The target is GarA, the glycogen accumulation regulator. The site in question is a surface of beta strands bordered by loops.

Target sequence: MILKLTPLIKGSGPSILLQRPIYLVGRHRECDLRLDLPKISRRHCCLALAYDRLFIRDLGSRNGVRVNGRDVAETQLFRGDEIAIGPLIFRVEEEIPRGASPSPASASRRTSASPQGADEPPEIDLVPLDDV

Our starting design is a helical minibinder of 76 residues: NEEDEEGLSPRDRRIRRMVRRIVREMKPKYGLSDKQAKRVQRRLFNRAKREGVESYAIAQLYALEIILEVKDEDAQ

The two are predicted to dock like this:
């Protein structure tokens, strides 16, 4: 399943397919998702995707992050959620691959701004970093 | 000091494993030196252990924030 951010403000750009595990979002050219507008901080927020769970975290931005109209520091995002990154508004949508049925889960519900939901850490053989 | 293995609960050992994987994956993406990666790993583990973070996605968010802090401390 592929999630995307669909801009809701005309002319604010194409939909963004979320195919990386982490995105730095902001105005600075180093950002993985660059949103070059004055009211967007250089390092505004980040998005993390693991095990089909999507989270957003505000990085101390000047104009904040809102989810469904509420200011958040960090929260899980679900399909149908509307996120505001400064002046830009996106909807979280599922990109429907050719030949797959869409899942109509929880399209319209009240969401709290609390971050939660544990995903299981994968069981893996790590190549250790040399550290103390 | 032996606390890194014998002082860790099963939860904290899971957190340590998760943290090590995240840093290994993000090190090349954000161009971290070995020294920077060790600092990120230490800070991420301490924060995740303190806050009880077992979600991989949430730990990735913390990791990116810490990476940016470490790079800023080292940058001019």
């Amino acid at each position: 399943m592929i999630l995307k951010l669909t801009p809701l403000i005309k002319g604010s750009g194409p939909s963004i397919l979320l195919q990386r595990p982490i995105y730095l979002v902001g105005r600075h050219r180093e950002c993985d998702l660059r949103l070059d507008l004055p009211k967007i901080s250089r390092r505004h927020c980040c998005l993390a995707l693991a095990y089909d769970r999507l989270f957003i975290r505000d990085l101390g931005s000047r104009n904040g992050v809102r989810v469904n109209g509420r200011d958040v520091a960090e929260t899980q995002l679900f399909r149908g959620d509307e996120i505001a990154i400064g002046p830009l508004i996106f909807r979280v949508e599922e990109e429907i691959p050719r030949g797959a049925s869409p899942s109509p889960a929880s399209a319209s519900r009240r969401t709290s701004a609390s971050p939660q939901g544990a995903d299981e850490p994968p069981e893996i053989d790590l190549v250790p970093l040399d550290d103390v | 000091n032996e606390e890194d293995e014998e002082g860790l609960s099963p939860r904290d050992r899971r957190i340590r494993r998760m943290v090590r994987r995240i840093v290994r994956e993000m090190k090349p993406k954000y161009g971290l030196s070995d020294k920077q990666a060790k600092r990120v790993q230490r800070r991420l583990f301490n924060r995740a252990k303190r806050e009880g973070v077992e979600s991989y996605a949430i730990a990735q968010l913390y990791a990116l924030e810490i990476i940016l802090e470490v790079k800023d401390e080292d940058a001019q």

Nothing here is measured; every structure and outcome comes from computational prediction. Each candidate makes one mutation in the running best, which at first is the starting design.

## Candidate 1: R21M

Can you tell me whether R21M, in the binder's helix 1, improves or worsens predicted binding?

Result: Neither; it looks neutral. The binder cannot be placed reliably on the target with either arginine or methionine here, so we have no contacts to compare. We keep the starting design.

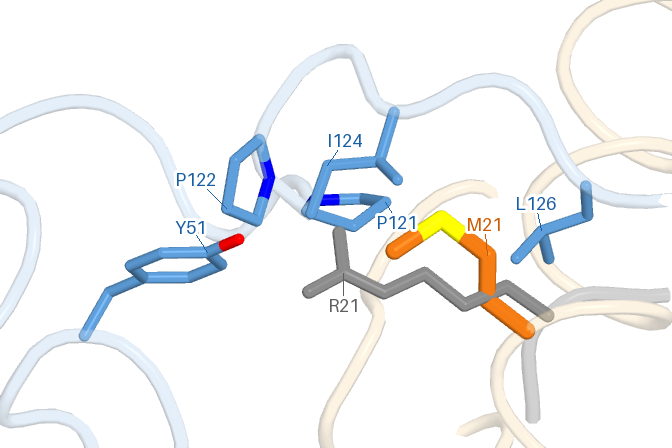
R21M, with the old side chain gray, the new one orange, and target residues including Y51, P122 and I124 blue. Each close-up shows one of several predicted models, with close polar atoms joined by dashes; the discussion ignores those that don't recur across predictions.

## Candidate 2: A57V

Is A57V, in helix 3, likely to make the binder stickier toward the target?

Result: No, it is predicted to be less sticky. Valine adds branched bulk, but neither version has a trustworthy placement, so contacts cannot explain the decline. Alanine stays.

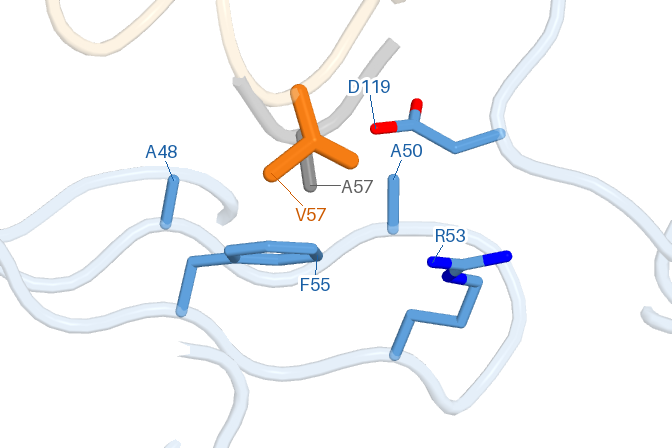
A57V with target residues A48, A50 and F55.

## Candidate 3: Q60M

Tell me whether the Q60M variant, altered in helix 3, gains or loses predicted affinity.

Result: It gains a great deal of predicted affinity. The binder now settles into a credible position, with M60 against target P21, I22 and A48. Replacing a polar amide with a flexible, nonpolar side chain probably suits this hydrophobic patch. This becomes the running best.

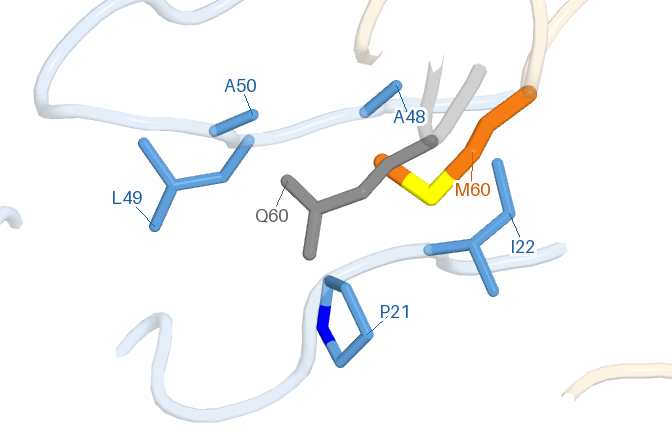
Q60M with target residues P21, I22 and A48.

## Candidate 4: R21E

If we introduce R21E in helix 1, should we expect the binder to improve?

Result: No, expect a decline. The charge reverses and the binder shifts, yet neither arginine nor glutamate holds a consistent contact with the target. The cause is unclear, and we keep R21.

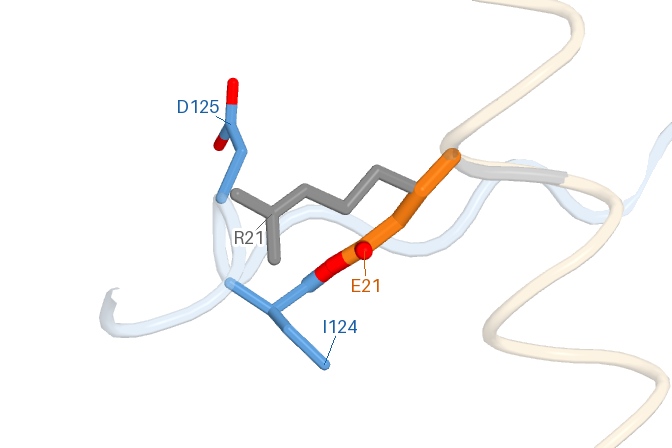
R21E with target I124 and D125, the old binder overlaid on the new pose.

## Candidate 5: I58A

Briefly: I58A, in helix 3, and predicted binding?

Result: Impairs it severely in the model. Binder I58 rests against target F55, whereas alanine only grazes target F55 and E74. The binder moves and its Y56 picks up target Y51, which apparently cannot make up for uncovering the F55 ring. I58 stays.

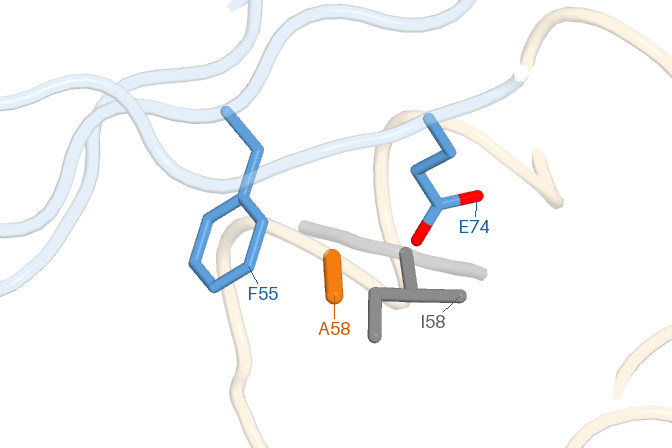
I58A with target residues F55 and E74.

## Candidate 6: A57H

Consider A57H, in helix 3. Does it raise, lower, or preserve predicted binding?

Result: Lowers it sharply, by prediction. Binder A57 tucks its methyl group against target A48 and F55; with histidine, no reliable binding arrangement emerges. The ring is probably too large for that space, so we retain alanine.

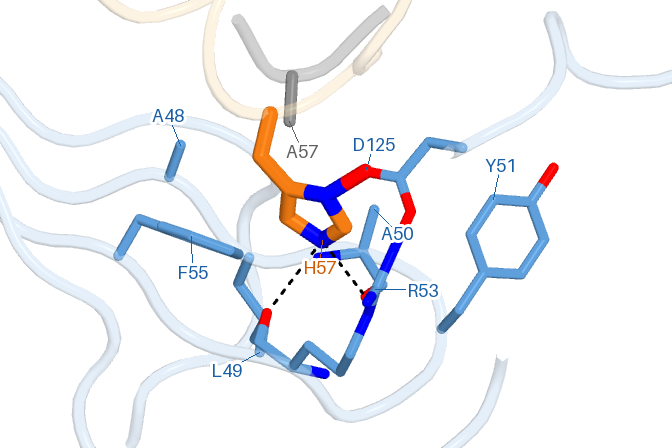
A57H with target residues A48, A50, Y51 and F55.

## Candidate 7: M60F

Can you tell me whether M60F, in helix 3, improves or worsens modelled binding?

Result: It is predicted to worsen it greatly. Methionine fits against target P21, I22 and A48, but phenylalanine leaves the binder's placement uncertain, as glutamine does. The patch seems to need flexibility as well as nonpolar character. We keep M60.

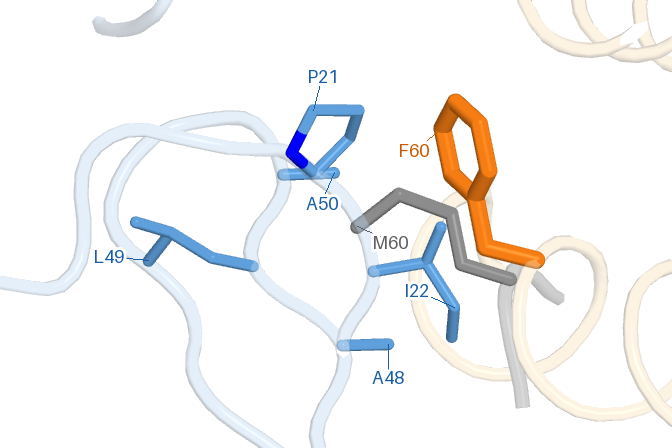
M60F with target residues P21, I22 and A48.

## Candidate 8: D72Y

Is D72Y, toward the end of helix 3, likely to make the binder stickier?

Result: No, expect it to be far less sticky. Binder D72 forms a salt bridge with target R43. Neutral tyrosine cannot supply that charge, and the complex is no longer well defined, suggesting that the pair anchors this end of the helix. D72 stays.

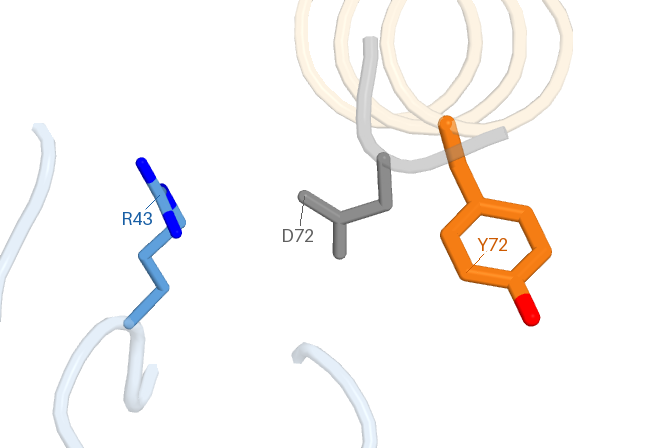
D72Y with target residue R43.

## Candidate 9: L64F

Tell me whether the L64F variant, changed midway along helix 3, gains or loses computed affinity.

Result: It loses computed affinity heavily. Binder L64 nestles among target I22, L24 and C46, while the phenylalanine version finds no dependable placement. Both residues are hydrophobic, so size and shape are the likely problem. Leucine remains.

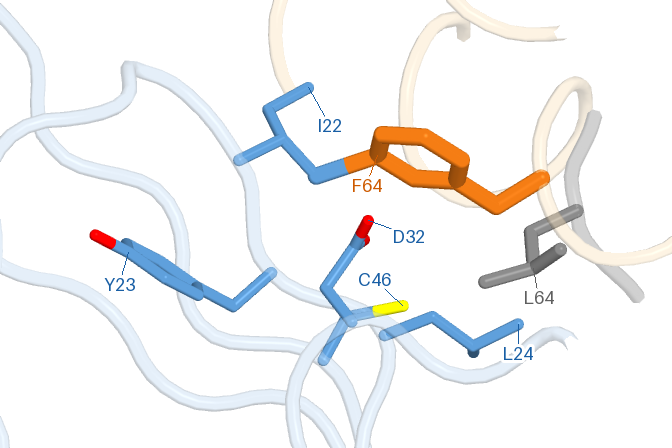
L64F with target residues I22, L24 and C46.

## Candidate 10: R21A

If we introduce R21A in helix 1, should we expect improvement?

Result: No, a decline is expected. Neither side chain engages the target steadily. The binder shifts, bringing its R17 onto target L126 and its R20 onto target P128. These contacts do not explain the loss, but they show that new contacts need not mean a better design. We keep R21.

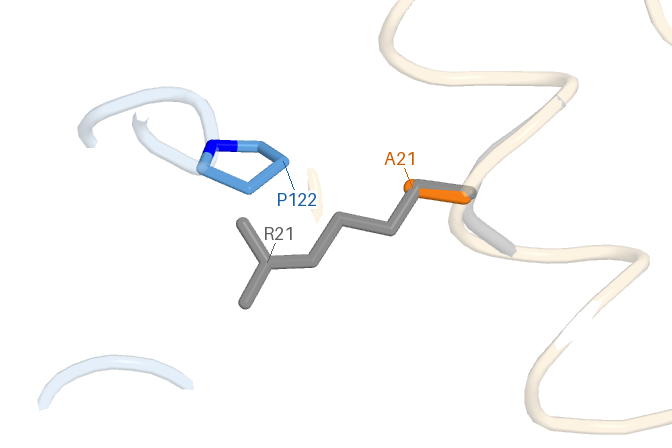
R21A with target P122, the old binder overlaid on the new pose.

## Candidate 11: Y62I

Briefly: Y62I, in helix 3, and binding?

Result: No meaningful effect is predicted. Binder Y62 lies against target R57; isoleucine only brushes it, and the binder repositions. That ring contact therefore looks dispensable, but with nothing gained, the running best is unchanged.

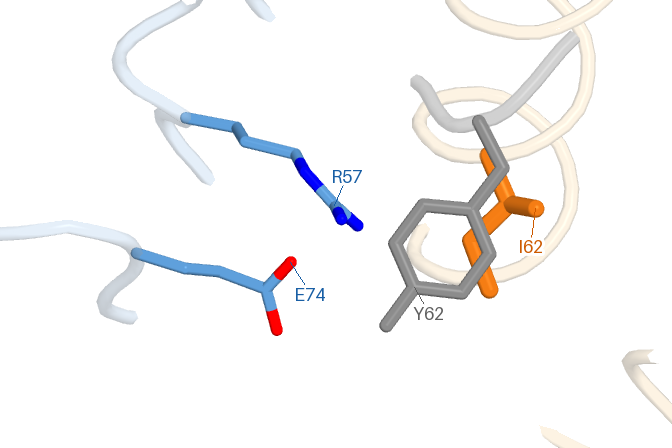
Y62I with target residues R57 and E74.

## Candidate 12: L61I

Consider L61I, in helix 3. Does it raise, lower, or preserve modelled binding?

Result: Lowers it in the model. Leucine reaches target C46, L47, A48, F55, R57 and E74, whereas isoleucine keeps only C46, A48 and R57. As the binder shifts, its A57 and M60 lose target A48, and its Y62 loses target R57. Branching closer to the backbone probably disturbs how the helix sits on the strands. L61 stays.

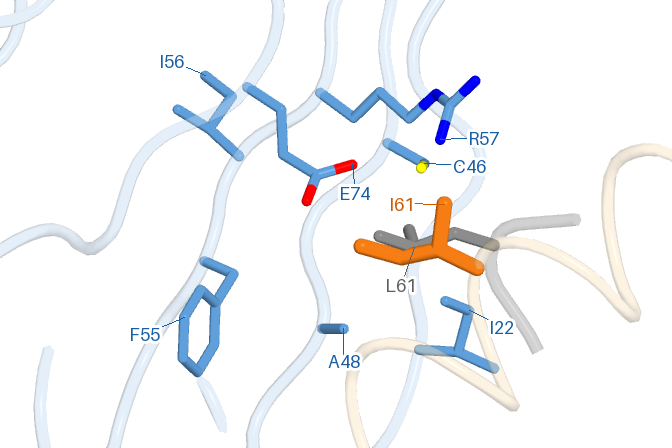
L61I with target residues C46, A48, F55 and R57.

## Candidate 13: S55N

Can you tell me whether S55N, in the loop before helix 3, improves or worsens predicted binding?

Result: It is predicted to improve it. Serine only skims target F55 and L129, while asparagine rests against F55 in an adjusted pose. The longer side chain may cover the ring better while remaining comfortable in water. We carry S55N forward.

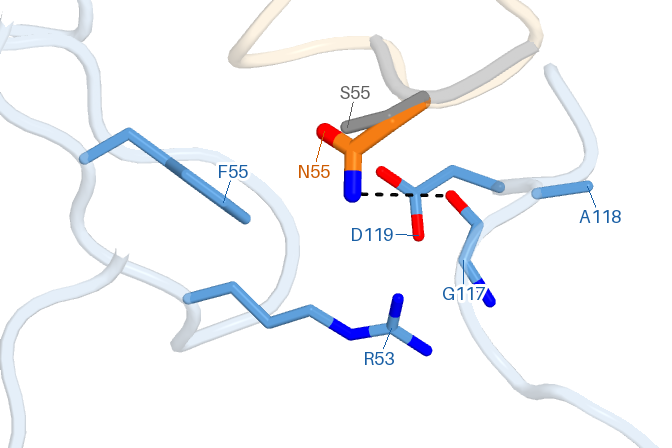
S55N with target R53, F55 and D119, the old binder overlaid on the new pose.

## Candidate 14: R20Y

Is R20Y, in helix 1, likely to make the binder stickier?

Result: No, predicted binding is about the same. Binder R20 has no lasting target contact, and tyrosine scarcely reaches target L129. The position appears peripheral, and we keep arginine.

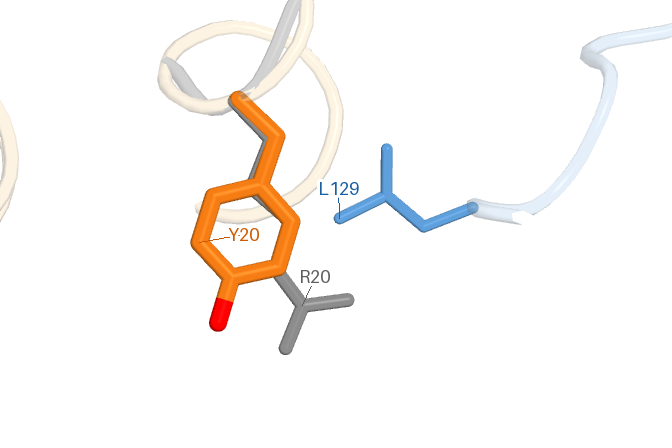
R20Y with target residue L129.

## Candidate 15: K29L

Tell me whether the K29L variant, altered in helix 1, gains or loses predicted affinity.

Result: It gains predicted affinity. Binder K29 leans on target I22 and forms a salt bridge with target D32, but also sits near the positive charge of target R20. Leucine gives up the bridge and only lightly touches target R20, P21 and I22, while binder Y30 gains contact with I22. Relief of repulsion and the new tyrosine packing may together outweigh the lost bridge. This becomes the running best.

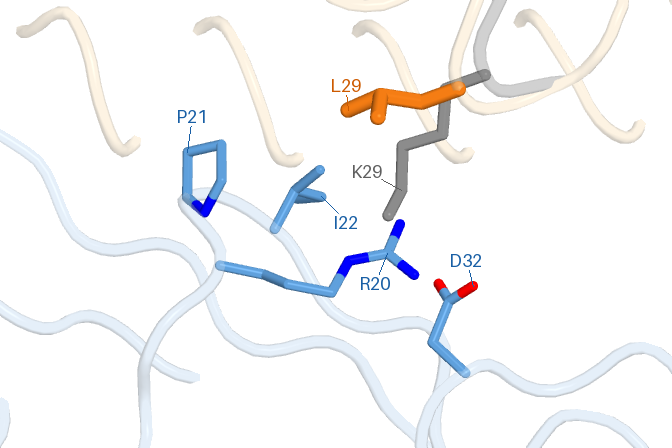
K29L with target residues R20, P21, I22 and D32.

## Candidate 16: A57V

If we introduce A57V into helix 3 of this running best, should we expect improvement?

Result: No, expect a decline. Valine keeps alanine's contacts with target A48 and F55 and adds A50, but binder N55 and L61 both lose target F55. As with histidine, extra bulk seems to prevent a close approach. Alanine stays.

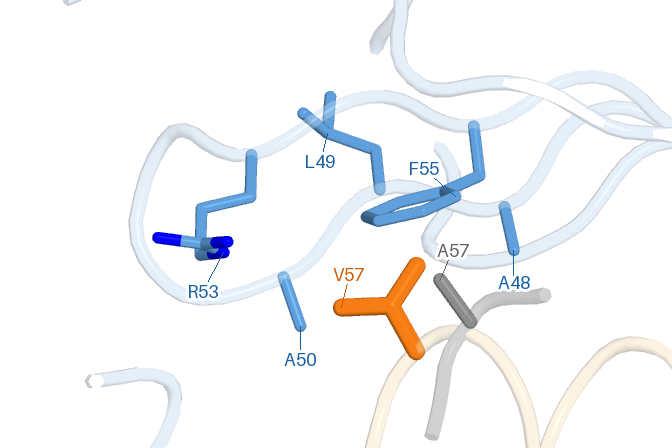
A57V with target residues A48, A50 and F55.

## What the target wants

The best design overall combines Q60M, S55N and K29L, and is predicted to bind far better than the start.

Final sequence: NEEDEEGLSPRDRRIRRMVRRIVREMKPLYGLSDKQAKRVQRRLFNRAKREGVENYAIAMLYALEIILEVKDEDAQ

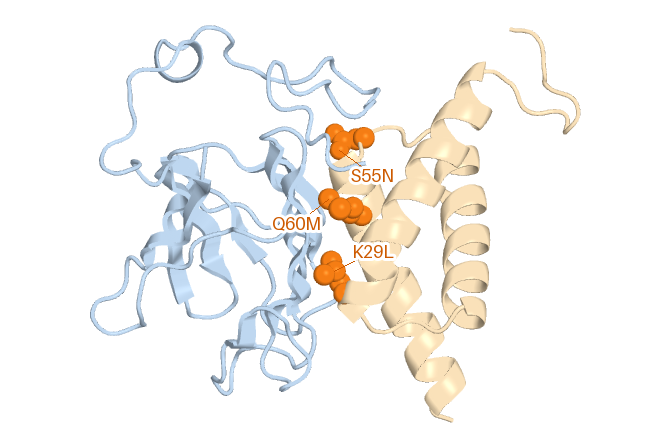
The final complex, with the target pale blue, the binder pale orange, and side chains that differ from the start as orange spheres.

The predictions favor a binder that lays a closely fitted, nonpolar face of helix 3 across the target's strands. At its center are flexible M60 against target P21 and A48, L61 over the area around target C46, A48 and F55, and L64 against target I22, L24 and C46. Binder position 57 is best kept small, while I58 and N55 help cover target F55.

Around this core, the models favor acidic partners for the target's arginines: binder D72 pairs with target R43, and binder E65, untested here, with target R57. On helix 1, they prefer leucine to lysine at position 29, near target R20, with binder M26 and Y30 covering target I22 and Y30 hydrogen bonding to target D32.

The predictions argue against adding bulk at binder position 57, trimming I58, placing phenylalanine at 60 or 64, moving the branch at 61, or replacing the acid at 72 with tyrosine. They also disfavor glutamate or alanine at binder position 21, for reasons the contacts leave open. Above all, they favor nonpolar side chains whose size and shape match the surface beneath them.